# Reading a Nanobody Interface with an ABM Domain Protein

The surface covered by this nanobody combines helices, β-strands and a connecting loop. It belongs to the target, an ABM domain-containing protein from Lactobacillales. Every structure and binding effect described here is computed by a predictive model, not measured.

Target sequence: MKVINASFFIKGDQRDNFLSDTKELISETRKEDGCLAYNLYESLEERNTFIMVEIWKDQFAIDTHNQNPLLQNFVSKIADYSLKAPDLKISELGE

Starting nanobody (VHH): QVQLQESGGGLVQAGGSLRLSCTTSGFTLSDYTPSWFRQAPGEEREFVGAIIVSAGFTYYADSVKGRFTISRDNAKNTFYLQMNSLKTEDTAVYYCAAKPLEDSPDSDKIYWGQGTQVTVSS

Each variant is compared with the parent sequence, meaning the best design up to that point. Mutations are always in the binder, whose binding loops are CDR1, CDR2 and CDR3, and target residues are labelled as such. Numbering is sequential along each chain and follows no antibody scheme.

## L101V

The mutation shortens L101 in CDR3 to a β-branched valine. The starting binder cannot be placed reliably on the target, so the leucine's contacts are unknown. The variant is predicted to associate less readily than the parent sequence and is dropped. Its placement is also uncertain, leaving the loss unexplained.

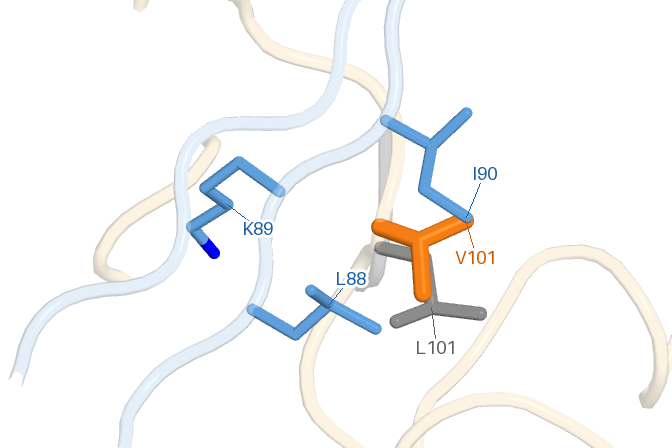
L101V beside target L88, K89 and I90, with the old side chain gray, the new one orange and target residues blue. In every panel, a dashed line is a polar contact in that particular model; the discussion ignores those that don't recur across predictions.

## K99Y

An aromatic ring replaces the positive charge of K99 in CDR3, whose partners are likewise undefined. In this variant, modelled binding is weaker than in the parent sequence. No dependable arrangement emerges to show why, and lysine stays.

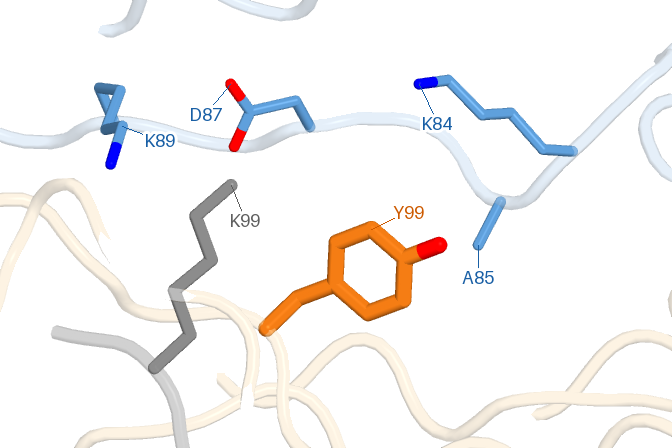
K99Y with target K84, A85, D87 and K89.

## S54L

Small, polar S54 in CDR2, with no assignable contacts, becomes leucine. The predicted association improves, and S54L enters the parent sequence. The binder now adopts a defined position, with L54 against target I90. A larger nonpolar side chain probably gives the loop a hydrophobic foothold that serine cannot supply.

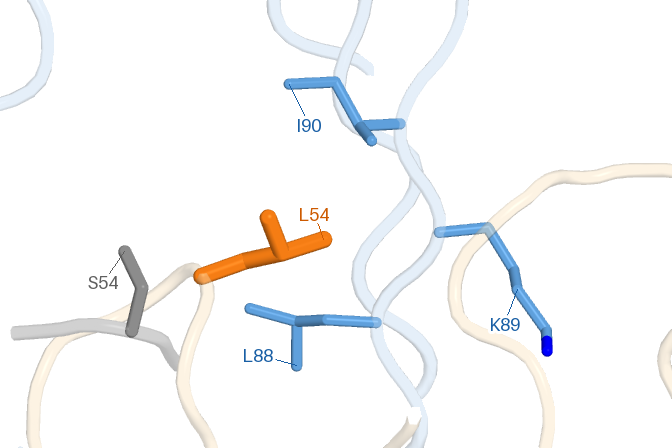
S54L near target L88, K89 and I90, with the old binder laid onto the new pose.

## D103Y

D103 in CDR3, which rests against target K89, becomes tyrosine. The mutation wins on computed binding and is kept. Y103 retains that contact and both touches and hydrogen-bonds to target N5. Elsewhere, binder A55 gains a backbone hydrogen bond to target N66, while binder S107 stops packing against target K89. The ring's reach across two strand residues may explain the gain.

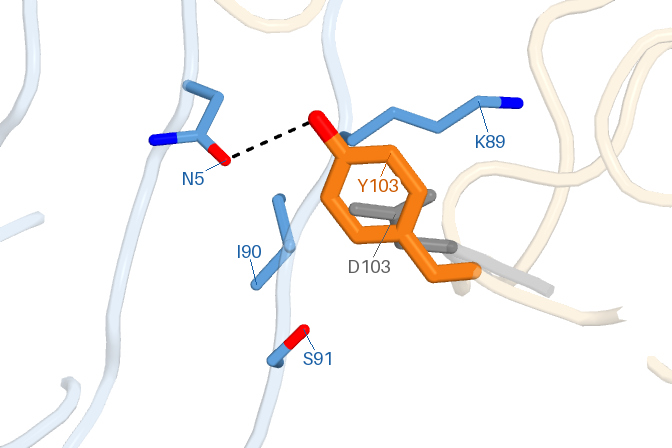
D103Y with target N5, K89, I90 and S91.

## F57R and P100L

F57 in CDR2, lying against target helix residues V75 and I78, becomes arginine. P100 in CDR3, which has a backbone hydrogen bond to target K89, becomes leucine. The double mutant is predicted to underperform the parent sequence by a wide margin and is discarded. L100 keeps the hydrogen bond, but R57 retains only target V75. Placing a charge on a hydrophobic patch is a plausible cause, although the two mutations cannot be separated.

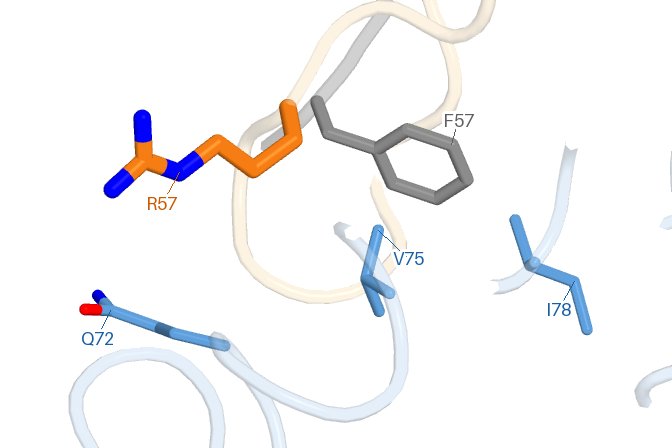
F57R with target Q72, V75 and I78.

## A55S

Serine adds a hydroxyl to A55 in CDR2, which touches target L71 and V75 besides its backbone bond to target N66. The variant is expected to associate less readily, so alanine stays. S55 only grazes target N66, and binder L54 moves from target L71 and V75, its partners in the current parent, to target I90. A polar group may suit this nonpolar neighborhood poorly.

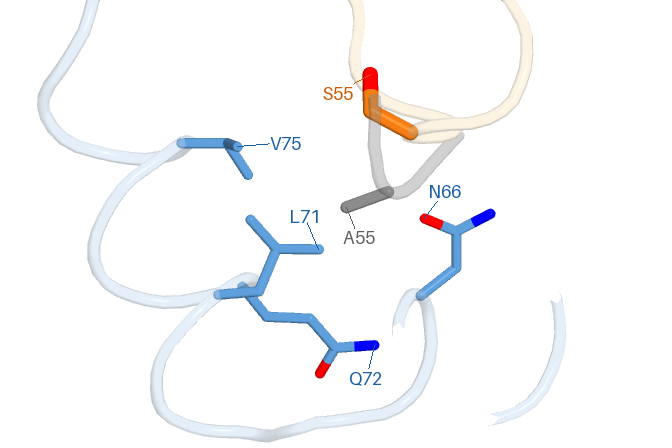
A55S with target N66, L71, Q72 and V75.

## A55M

The same alanine, beside target N66, L71 and V75, becomes a long, flexible methionine. Modelled binding is about as strong as in the parent sequence, which is retained. M55 reaches target F8, F74 and L88, and binder L54 takes over the backbone bond to target N66. The new hydrophobic contacts apparently offset those lost, including the packing against target L71 and V75.

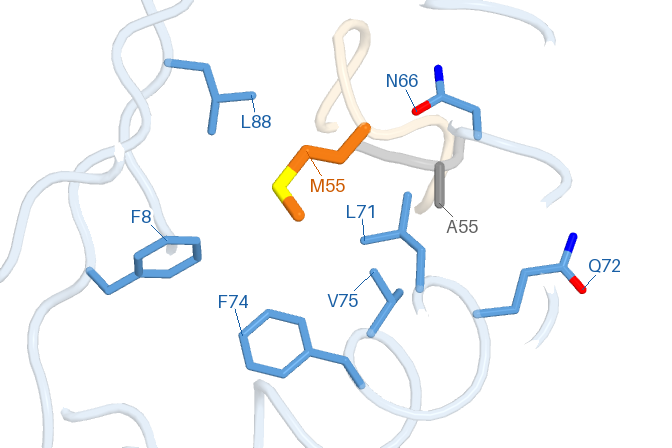
A55M amid target F8, N66, L71, F74, V75 and L88.

## Y59W

Y59 in CDR2 lies across target A79, S82, K84, A85 and P86, where helix gives way to loop. With tryptophan in its place, the predicted association deteriorates, and tyrosine stays. W59 touches the same residues, so the contacts do not explain the difference.

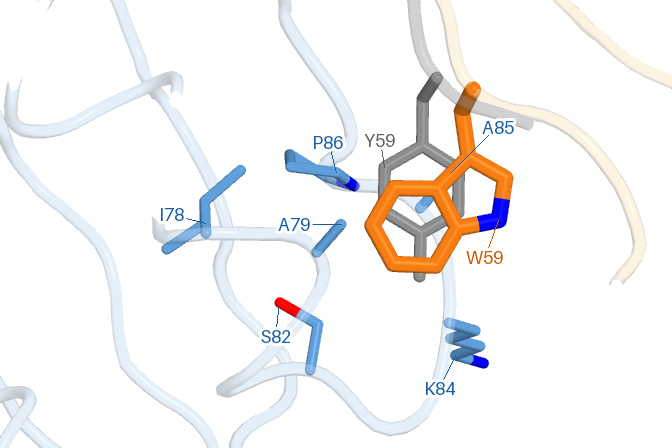
Y59W with target A79, S82, K84, A85 and P86.

## A55N

Asparagine brings an amide to position 55, where alanine bonds to target N66 and touches target L71 and V75. The mutation loses on computed binding and is set aside. N55 rests against target N66 without the hydrogen bond, and both it and binder L54 lose target L71 and V75. As with serine, a polar residue seems to cost hydrophobic packing without adequate replacement.

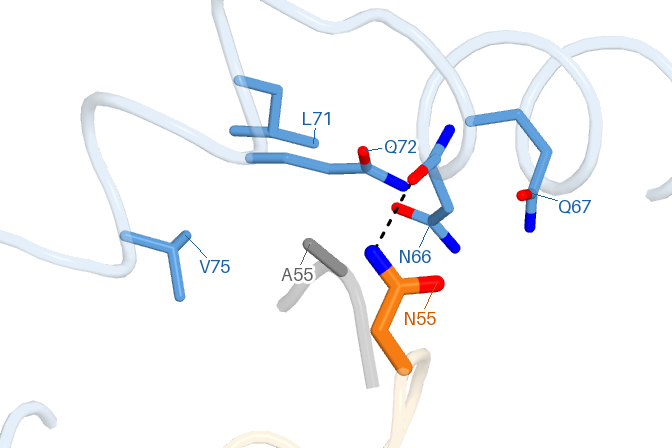
A55N with target N66, Q67, L71 and V75.

## L101Y

Tyrosine replaces L101, which now contacts target L88 and pairs backbone to backbone with target I90. This binder is predicted to underperform the parent sequence and is not kept. Y101 preserves both interactions, and binder K65 gains a salt bridge to target D80. However, binder L54 loses target L71, and binder A55 loses its bond to target N66. The larger ring may disturb the seating of CDR2.

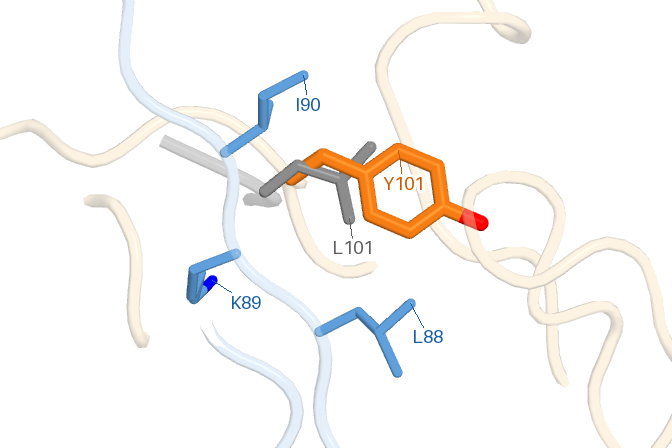
L101Y with target L88, K89 and I90.

## L101E

The same leucine, against target L88 and bonded to target I90, becomes glutamate. The variant is predicted to associate less readily, so leucine remains. The backbone bond survives, but E101 loses target L88 and the CDR2 contacts rearrange. A carboxylate is a poor partner for leucine, and the valine and tyrosine results suggest that shape matters here too.

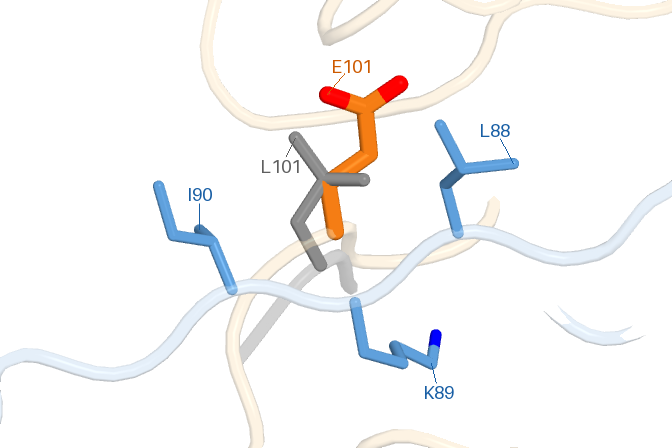
L101E with target L88, K89 and I90.

## S107I

S107 in CDR3, which has a backbone hydrogen bond to target K89, becomes isoleucine. Modelled binding is stronger, and S107I joins the parent sequence. I107 loses the bond and only brushes target K89, so direct contacts do not account for the gain. An effect on loop shape is one possibility.

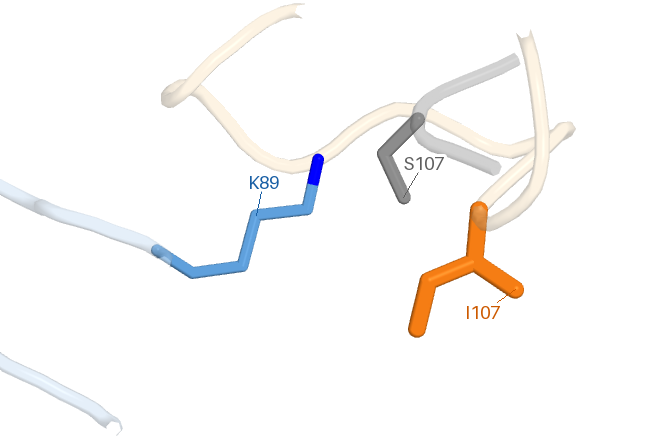
S107I beside target K89.

## K99N

K99, which now forms a salt bridge with target D87, becomes a shorter, neutral asparagine. The predicted association deteriorates sharply, and the mutation is rejected. The binder no longer has a reliable position on the target. Together with the earlier tyrosine result, this suggests that the charge pair anchors CDR3.

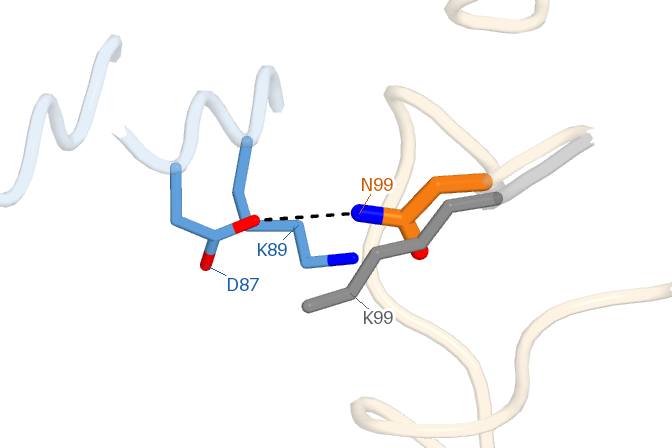
K99N with target D87 and K89.

## Y103R

Arginine replaces Y103, which hydrogen-bonds to target N5 and lies against target N5 and K89. The mutation loses heavily on computed binding and is dropped. R103 makes a backbone bond with target I90 but gives up the tyrosine's contacts, and a new salt bridge from binder D108 to target K89 does not compensate. A positive charge may be unwelcome beside that lysine.

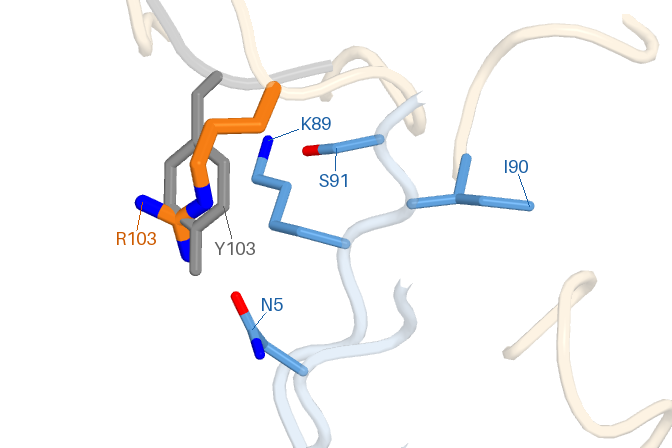
Y103R with target N5, K89, I90 and S91.

## Y59V and Y103N

Two tyrosines shrink together: Y59, covering target A79 and the following loop, becomes valine, and Y103, against target N5 and K89, becomes asparagine. This binder is predicted to fall far short of the parent sequence, which stands. No trustworthy placement remains. Removing two broad surfaces probably leaves too little packing, though neither mutation can be blamed individually.

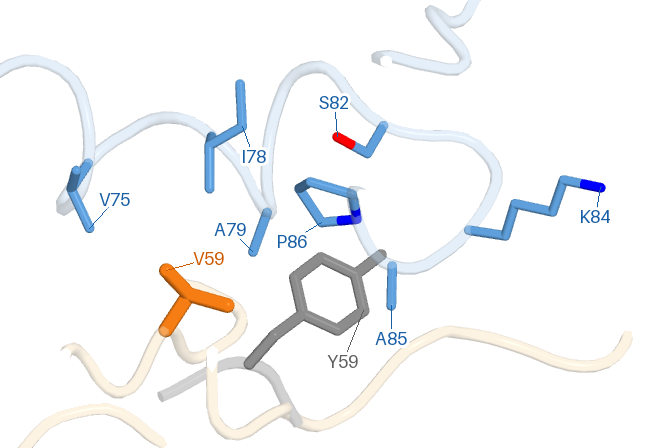
Y59V with target A79, S82, K84, A85 and P86.

## V53I

V53 in CDR2, which contacts target L88, grows by one carbon. The variant is expected to associate less readily and is not retained. I53 leaves target L88 and just skims target N66, while binder L54 trades target F8, L71 and V75 for target L88 and a backbone bond to target N66. Extra bulk on a β-branched side chain may displace the loop.

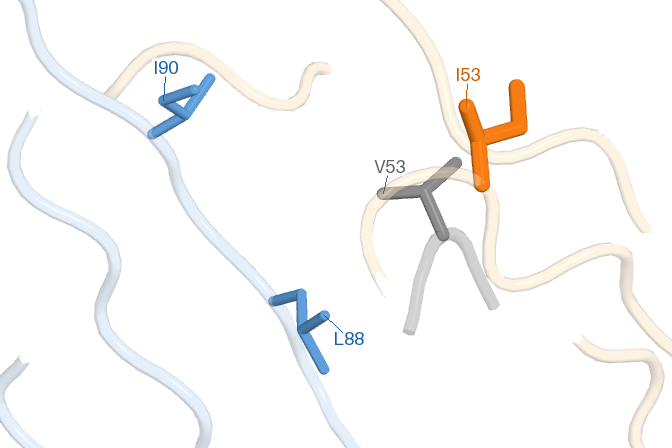
V53I with target L88 and I90.

## V53M

The same valine, against target L88, becomes methionine. Modelled binding is about as strong as before, and the parent sequence is unchanged. M53 makes only marginal contact with target L88, but the other contacts hold. An unbranched chain can perhaps bend aside where isoleucine cannot.

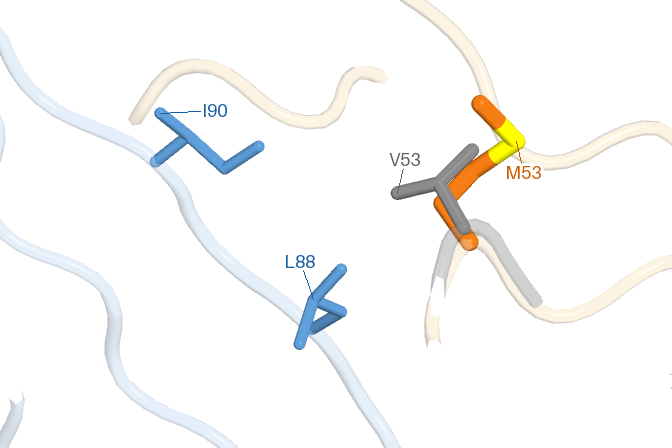
V53M with target L88 and I90.

## T33D and Y103L

T33 in CDR1, which has no consistent target contact, becomes aspartate, while Y103, against target N5 and K89, becomes leucine. The predicted association improves, and both mutations are kept. D33 scarcely reaches target L88. L103 gives up target N5, stays against target K89 and pairs its backbone with target I90. Binder I52 and L54 settle onto target L88 in place of binder V53, and L54 bonds to target N66 while leaving target F8 and L71. Closer engagement of the strand may explain the gain, but neither mutation earns the credit alone.

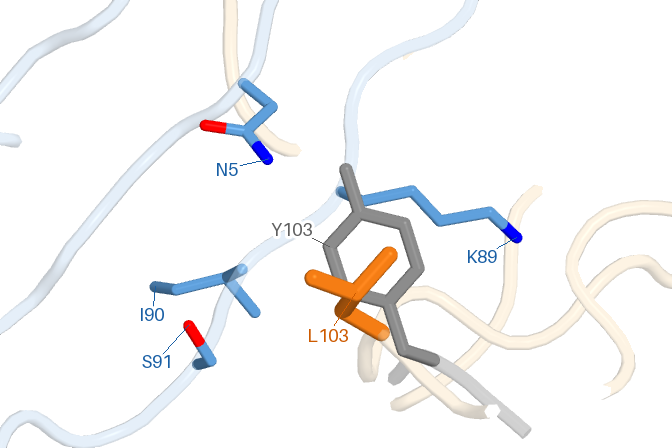
Y103L with target N5, K89, I90 and S91.

## The resulting design

The best design in the series carries T33D, S54L, D103L and S107I relative to the start. Its predicted binding is far better, and its interface is modelled with confidence.

Final sequence: QVQLQESGGGLVQAGGSLRLSCTTSGFTLSDYDPSWFRQAPGEEREFVGAIIVLAGFTYYADSVKGRFTISRDNAKNTFYLQMNSLKTEDTAVYYCAAKPLELSPDIDKIYWGQGTQVTVSS

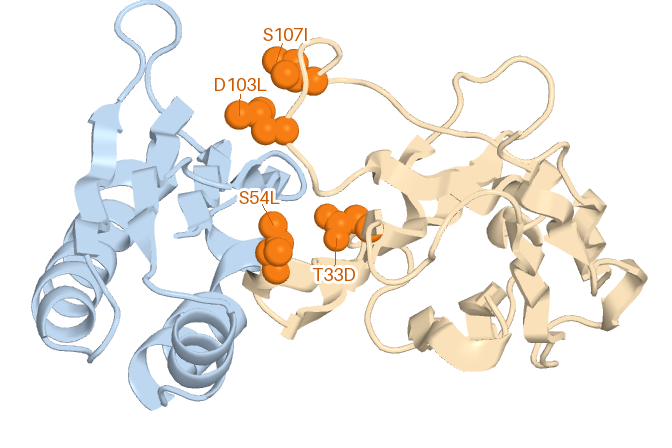
The whole final complex, with the target pale blue, the binder pale orange and side chains that differ from the start as orange spheres.

## What this target wants from a binder

The predictions favor a CDR3 that follows the target strand from D87 to I90. Binder K99 supplies the positive charge for target D87, while the backbones of binder P100, L101 and L103 hydrogen-bond to target K89 and I90. Leucine is preferred at 101. Position 103 appears to suit an uncharged side chain that can lie against target K89: tyrosine, or leucine when accompanied by D33. Isoleucine is favored over serine at 107, for reasons the contacts leave open.

In CDR2, the predictions favor nonpolar and aromatic surfaces. Binder I52 and L54 cover target L88, binder F57 meets target V75, I78 and P86, and binder Y59 spans the junction of helix and loop. Valine or methionine serves at 53, and alanine or methionine at 55.

The models disfavor replacing K99, putting serine or asparagine at 55, and introducing isoleucine at 53, tryptophan at 59, a charge at 103, or valine, tyrosine or glutamate at 101. Removing the rings at 57 and 59 also looks risky, although that evidence comes only from paired mutations.